# Minibinder mutants against a Bacteroidota DNA-binding response regulator

The target was a DNA-binding response regulator from Bacteroidota, possibly one domain of the full protein.

Target sequence: MKILVADDHPLTLNGTVSYLTNLGYNVVSACSNGTAALNYIQVYLPDVAVLDLNMPGLDGLEVAKKVMENKWHTKVIILTMHNEIGVLNKAKEFEVDGYILKEKAAPDLEKCMKEIALGKKYYSGALLQNYTIEQTDDIGKLNLLTFSERKIIELIAAQKTSKQIAELLFLSEKTVEGHRTRIIEKLGIPKEKNALLIWAIQNYKK

Starting binder: SRRERRRRRRERYAQDYREAGEMLRNMLRKLAELIRRGEEPSPEQIRVTRDFARSLAEEIVSFAELLA

This is the structural model for those sequences.
């Protein structure tokens, strides 16, 4: 199994290469931008490409799109700093084989490599499962919210902090945090960083 | 029964809109207090209050039509 790794951060690039090598995988190329990654894929036809999302030139999803359009056999794994729904939707559209949060990269990448070897896809995190499985249910879940909860989620989708929301609605920050907790409970959102923000962007004010 | 579920749903909406109305009243009171002190509400506070009021009015009108 021949692996390409691409990441524009030298320490992350070297760390990913070292981790895969220590697991016994054969990293045949490492590069620092998406244009170089695409050129290496086209020429070397690696079995797997592990791509950072944010790279100069082509980003990781643009590379994944090219791999899909050209029907190359290379399996694509995206590493991302944030789990944003727009990125998830594009990853699904481009038939990305792996989608991993960088903060969980070590254990998730090992699992991902094993799943890909079995012909399966690996999308890490409970947030991704919620967004993938329940798209129609997510819209129906807005009916569980009160009017005030829906207005707060609109402001969250506009990327306002609890402090900013409190200032805009003339509430205490503690009251806004209480509303956020109720919204999370009603919608069944996982207890992960930015989970409510991601959900709000996906399902409100697209 | 279907009739009972519809009645309970309508009662819940009515309570939700009453609570939203109380929140809007408080927002307007706070804006008026700022103006009395010679302070300026931010453009974003004005916009959010206007949008809250417009959305609430639209939903209350739709709710009233369902009661008819």
């Amino acid at each position: 199994m021949k692996i390409l790794v691409a990441d524009d951060h030298p320490l992350t690039l070297n760390g990913t290469v070292s981790y895969l090598t220590n697991l016994g995988y054969n990293v045949v190329s490492a590069c620092s931008n998406g244009t170089a990654a695409l050129n290496y894929i086209q020429v070397y036809l690696p079995d797997v490409a592990v791509l950072d999302l944010n790279m100069p030139g082509l980003d990781g999803l643009e590379v994944a799109k090219k791999v899909m359009e050209n029907k190359w056999h290379t399996k694509v794994i995206i590493l991302t700093m944030h789990n944003e729904i727009g990125v998830l939707n594009k990853a699904k559209e481009f038939e990305v084989d792996g989608y991993i949060l960088k903060e969980k990269a070590a254990p998730d990448l090992e699992k991902c490599m094993k799943e890909i070897a079995l012909g399966k896809k690996y999308y890490s995190g409970a947030l991704l499962q919620n967004y993938t499985i329940e798209q129609t249910d997510d819209i129906g879940k807005l009916n569980l919210l009160t009017f005030s909860e829906r207005k707060i989620i609109e402001l969250i989708a506009a990327q306002k902090t609890s402090k900013q929301i409190a200032e805009l609605l003339f509430l205490s920050e503690k009251t806004v945090e209480g509303h956020r907790t109720r919204i999370i409970e009603k919608l069944g959102i996982p207890k992960e960083k930015n989970a409510l923000l991601i959900w709000a962007i996906q399902n409100y004010k697209k | 029964s279907r009739r009972e579920r519809r009645r309970r749903r309508r009662e819940r909406y009515a309570q939700d809109y009453r609570e939203a109305g109380e929140m809007l009243r408080n927002m307007l009171r706070k804006l008026a207090e700022l103006i009395r002190r010679g302070e300026e509400p931010s453009p974003e506070q004005i916009r959010v209050t206007r949008d809250f009021a417009r959305s609430l009015a639209e939903e209350i009108v739709s709710f009233a039509e369902l009661l008819a």

All structures and binding outcomes here were predicted, and none was measured.

## Mutant 1

The predicted effect of p.Gln45Arg with p.Glu59Met on affinity was detrimental. On the binder's second helix, Gln45 had hydrogen-bonded to the backbone of target Glu167 and packed against Leu168 and Phe170. Arginine kept the bond but packed against Glu167 instead. Methionine, being uncharged, gave up Glu59's salt bridge to target Arg150 and only grazed Phe147. The binder docked differently, and either loss could have contributed. The starting design stayed.

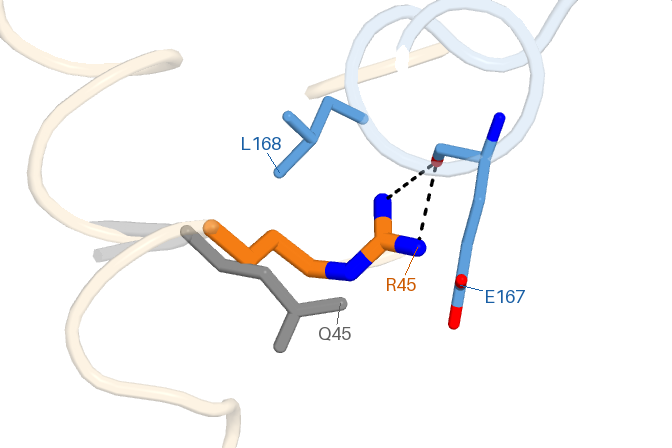
p.Gln45Arg near target Glu167 and Leu168, with the old binder overlaid on the new pose (old side chain gray, new orange, target residues blue). Here and below, any dashes link polar atoms that lie close in one sampled model; the text counts only contacts that most of the models share.

## Mutant 2

The pair p.Leu56Ile and p.Glu59Asp was a large setback for predicted binding. Both second-helix positions still touched target Phe147, and aspartate kept the Arg150 salt bridge. The pose shifted, however: binder Ser55 lost target Phe147 and Lys151, and binder Met23 traded target Leu171 for Ser148, while binder Asp16 gained contact with Phe147. A shorter acid and a β-branched side chain may have held their partners only by displacing the helix. Neither was kept.

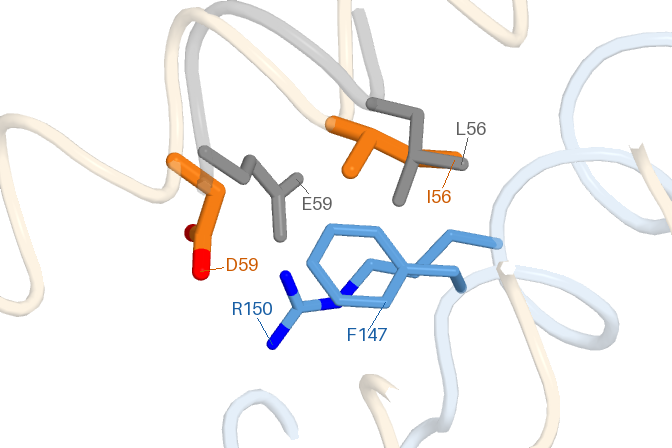
p.Leu56Ile and p.Glu59Asp beside target Phe147 and Arg150.

## Mutant 3

With p.Asp16Ser and p.Phe52Trp, predicted binding went up. On the first helix, Ser16 still packed against target Thr146 and added a hydrogen bond to the Phe147 backbone. On the second, tryptophan's larger ring kept phenylalanine's contacts with target Phe147 and Lys151 and also reached Ser148 and Leu169. Binder Met23 let go of Leu169 as the pose shifted. Broader packing and the new bond were both plausible causes, and this became the best design so far.

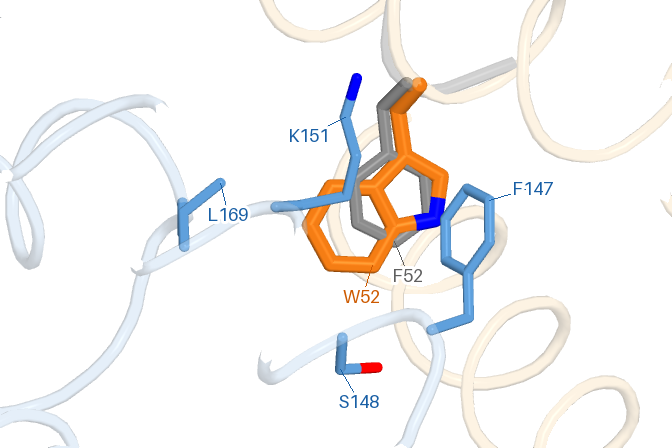
p.Phe52Trp among target Phe147, Ser148, Lys151 and Leu169, with the old binder overlaid on the new pose.

## Mutant 4

The computed effect of p.Ser16Arg, p.Lys30Tyr and p.Leu66Val on affinity was strongly detrimental. Binder Arg16 lost serine's packing and hydrogen bond and brought positive charge close to target Arg150, the likeliest source of trouble. Binder Tyr30 lay against target Phe170 as lysine had, and position 66 made no lasting contact either way. The shifted pose added a hydrogen bond from binder Glu19 to target Ser148, but the mutant was dropped.

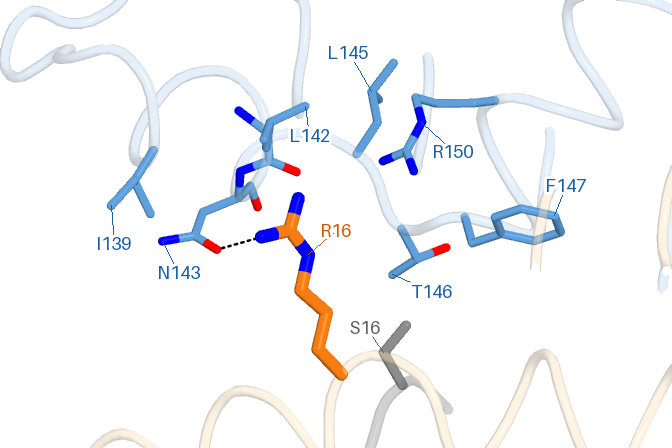
p.Ser16Arg with nearby target residues, including Thr146, Phe147 and Arg150.

## Mutant 5

Together, p.Asp51Trp, p.Leu56Lys and p.Glu59Trp were a major setback for modelled binding. Binder Asp51 had only brushed target Lys151, whereas tryptophan covered Lys151, Glu154 and Leu155. Binder Lys56 and Trp59 both still met target Phe147, but the Arg150 salt bridge vanished, and binder Tyr17 left Phe147 as the pose moved. The extra packing apparently could not offset losing that bridge and placing a charge against an aromatic ring. None was retained.

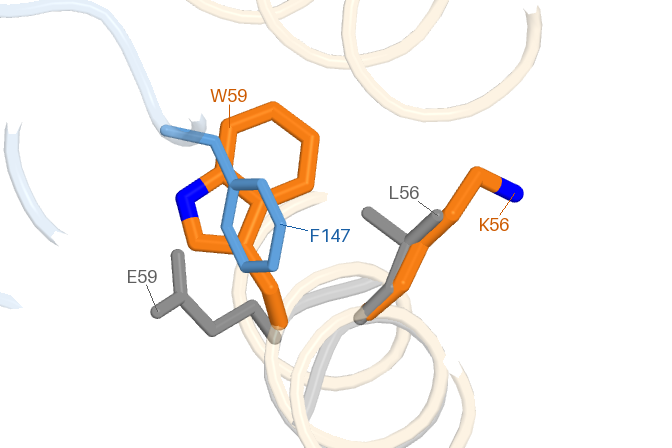
p.Leu56Lys and p.Glu59Trp around target Phe147, with the old binder overlaid on the new pose.

## Mutant 6

When p.Asp51Asn and p.Leu66Met were made, predicted binding stayed about the same. Binder Asn51 skimmed target Lys151 just as aspartate had, suggesting that the charge mattered little in this pose. Methionine, like leucine, found no stable partner at position 66. Mutant 3 remained the best design so far.

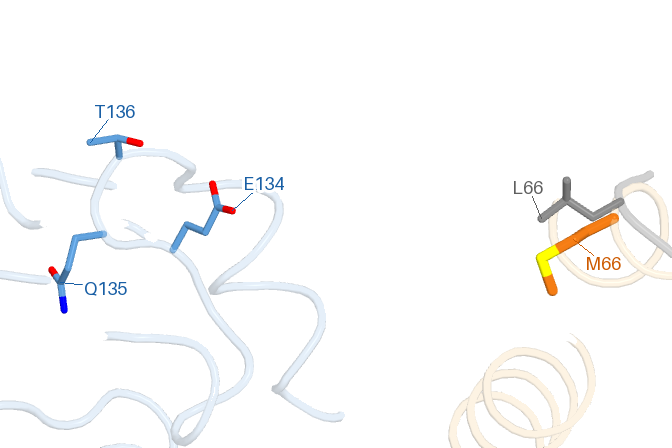
p.Leu66Met with target Glu134, Gln135 and Thr136.

## Mutant 7

For p.Glu44Pro, p.Glu59Lys and p.Phe63Tyr, the expected effect on affinity was detrimental. Binder Glu44 had paired with target Lys160 and packed against Leu168; proline lost the salt bridge and most of the packing. Binder Lys59 kept target Phe147 but faced Arg150 with a like charge, while position 63 stayed unengaged. The pose shifted, separating binder Tyr17 from target Phe147 and binder Met23 from target Leu171. The lost charge pairs probably hurt, and the mutations were discarded.

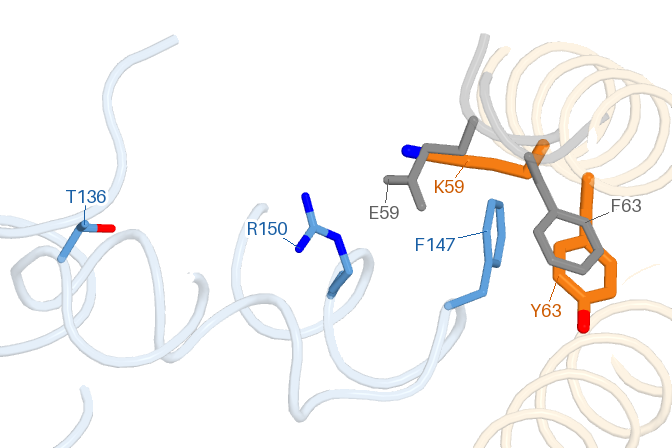
p.Glu59Lys and p.Phe63Tyr with target Thr136, Phe147 and Arg150.

## Mutant 8

The combination of p.Ser55Trp and p.Phe63Lys was a setback for predicted binding. Binder Trp55 still touched target Phe147 but lost serine's hydrogen bond to Lys151, and position 63 again had no persistent contact. The bulky ring may have forced the accompanying shift, in which binder Tyr17, Met23 and Val48 lost target Phe147, Leu171 and Leu168, respectively. Binder Asp51 paired with target Lys151 but also approached the like-charged Glu154. Neither mutation was kept.

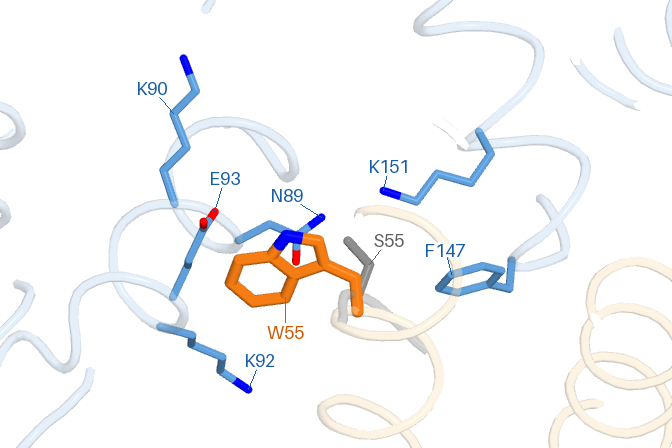
p.Ser55Trp with target residues including Phe147 and Lys151, with the old binder overlaid on the new pose.

## Mutant 9

With p.Ala20Asn, p.Lys30Asp and p.Leu56Ala, predicted binding fell sharply. No reliable pose emerged, so only the old contacts offered clues. Binder Ala20 and Leu56 had packed against target Phe147 from opposite helices, and binder Lys30 against target Phe170. A larger polar group at 20, a smaller side chain at 56 and a short acid at 30 could each have spoiled that packing. All were dropped.

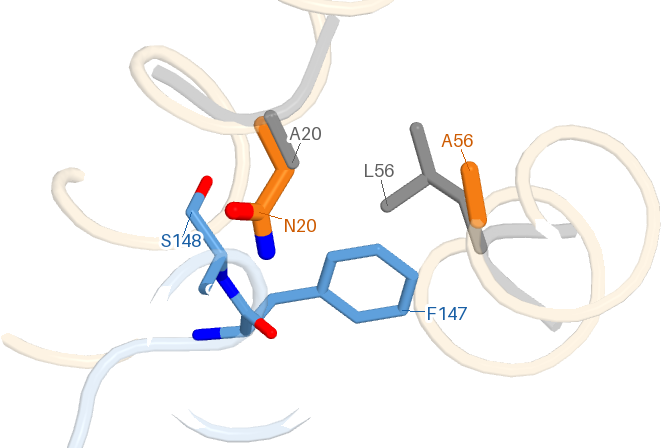
p.Ala20Asn and p.Leu56Ala near target Phe147 and Ser148, with the mutant overlaid on the earlier pose.

## Mutant 10

The modelled effect of p.Tyr13Phe, p.Gln45Tyr and p.Leu56Asp on affinity was severely detrimental. The binder could not be placed with confidence. Phenylalanine lacked the hydroxyl of binder Tyr13, which had hydrogen-bonded to target Asn143, and tyrosine may have fitted poorly where binder Gln45 met the target's Glu167 backbone. Binder Asp56, a charge replacing leucine against target Phe147, looked especially suspect, though it was not tested alone. Nothing was carried forward.

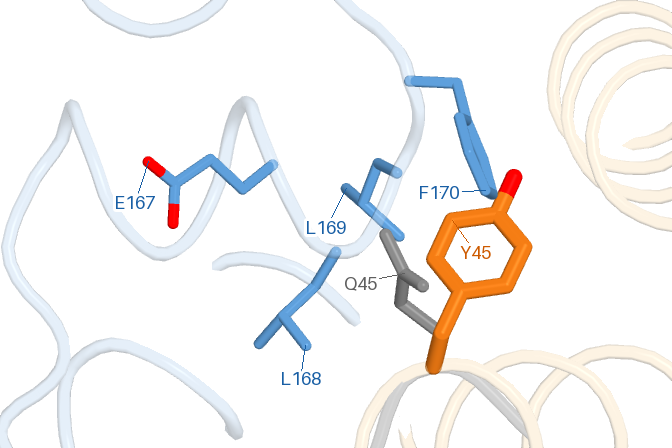
p.Gln45Tyr near target Glu167, Leu168, Leu169 and Phe170, with the mutant overlaid on the earlier pose.

## Mutant 11

Combined, p.Glu19Leu, p.Leu56Val and p.Glu59Lys were a large setback for expected binding. Again the pose was uncertain. Binder Glu19 had only lightly touched target Thr146, Ser148 and His179, so suspicion fell more on the second helix. There, valine shortened the side chain facing target Phe147, and lysine reversed the charge facing Arg150. Mutant 3 still stood.

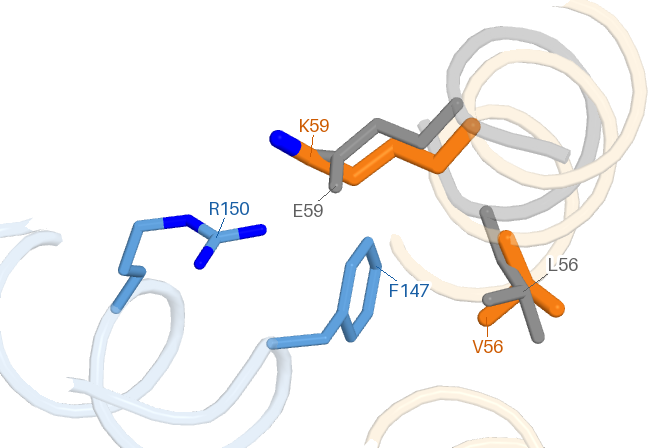
p.Leu56Val and p.Glu59Lys beside target Phe147 and Arg150, with the mutant overlaid on the earlier pose.

## Mutant 12

With p.Tyr13Arg, p.Ile35Val and p.Arg54Glu, computed binding went up. None of the new side chains held a steady target contact, and binder Tyr13's hydrogen bond to target Asn143 was gone. Binder Asp51 gained a salt bridge to target Lys151 while nearing Glu154, but that had also happened in mutant 8, so the contacts did not explain the gain well. All three mutations were carried into the new best design so far.

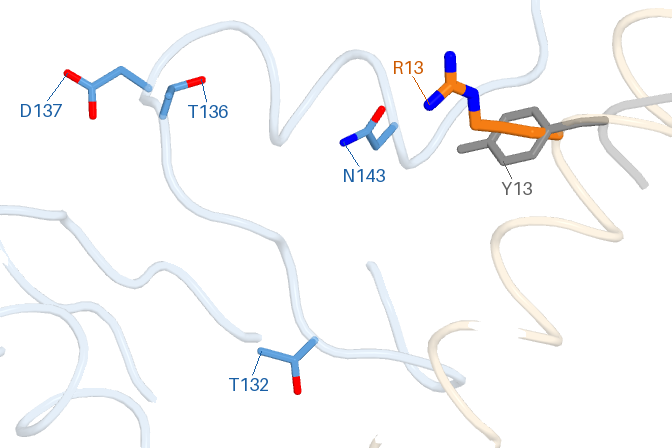
p.Tyr13Arg with target Thr132, Thr136, Asp137 and Asn143.

## Mutant 13

No appreciable effect on affinity was expected from p.Arg9Glu, p.Leu31Met and p.Ser42Thr. On the binder's first helix, Met31 packed against target Phe170 as leucine had, a reasonable exchange of similarly sized hydrophobic side chains. Binder position 9 and loop position 42 had no regular target contact before or after. The mutations were not adopted.

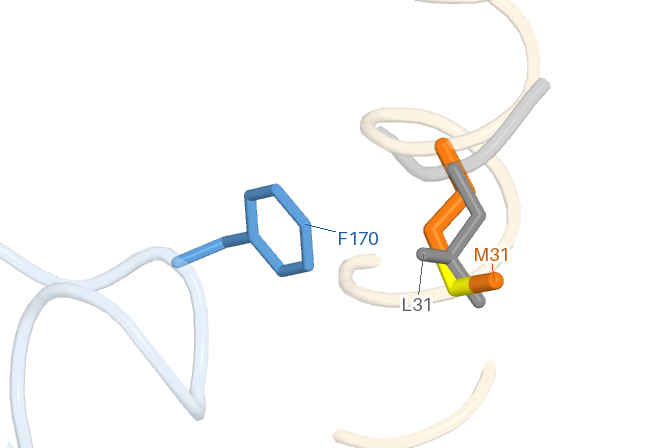
p.Leu31Met against target Phe170.

## Mutant 14

The set p.Arg9Glu, p.Leu31Met and p.Leu66Glu was a wash for predicted binding. Binder Met31 again preserved the contact with target Phe170, and neither new glutamate engaged the target. Binder Tyr17 slipped off target Phe147, suggesting that this contact was dispensable. Mutant 12 remained the best design so far.

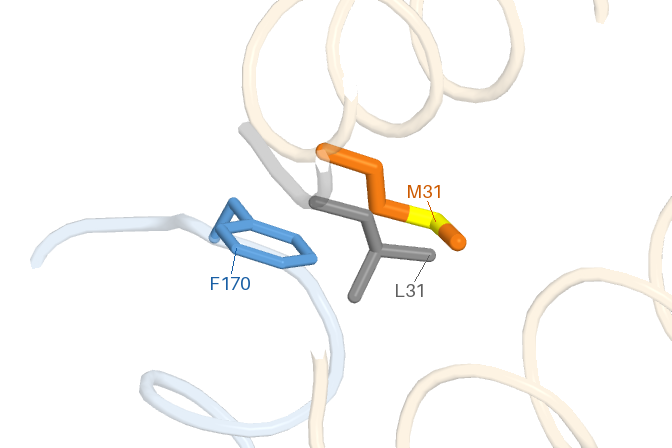
p.Leu31Met beside target Phe170.

## Mutant 15

When only p.Leu31Met and p.Ser42Thr were made, modelled binding stayed put. Binder Met31 took over leucine's packing on target Phe170, and Thr42, like serine, formed no lasting target contact. Both conservative changes seemed tolerated, but neither was kept.

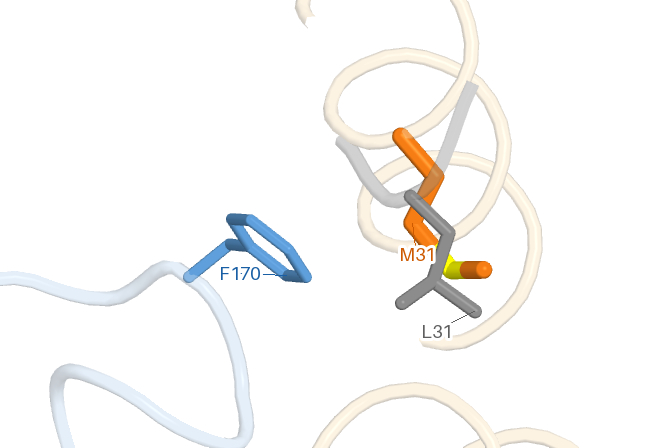
p.Leu31Met next to target Phe170.

## What the target wants from a binder

The best design overall was mutant 12, carrying p.Tyr13Arg, p.Asp16Ser, p.Ile35Val, p.Phe52Trp and p.Arg54Glu. Its interface was modelled with confidence, and its predicted binding was far better than that of the starting design.

Final binder: SRRERRRRRRERRAQSYREAGEMLRNMLRKLAELVRRGEEPSPEQIRVTRDWAESLAEEIVSFAELLA

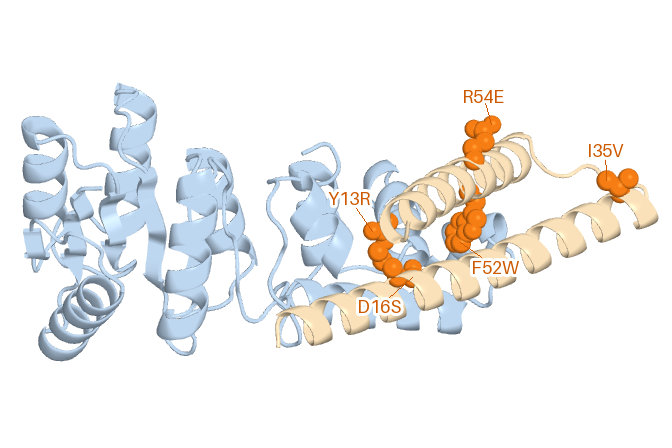
The final complex, with the target pale blue, the binder pale orange and side chains that differ from the start as orange spheres.

The predictions favored close packing on two target patches. Around Phe147, the binder used small residues at 16, 20 and 55, a broad aromatic at 52 and leucine at 56. Across target Leu168 to Leu171, it used Met23, Met27, Leu34, Val48, the aliphatic stem of Lys30, and leucine or methionine at 31.

The favored polar contacts were binder Glu59 with target Arg150, binder Glu44 with target Lys160, binder Ser55 with target Lys151, and binder Ser16 and Gln45 with the target backbone.

The predictions argued against positive charge near target Arg150, bulk at binder position 55, and replacing binder Leu56 or Glu59, even conservatively. Every mutant altering either of those two residues fared worse, although mutations always came in groups, so individual blame remained an inference.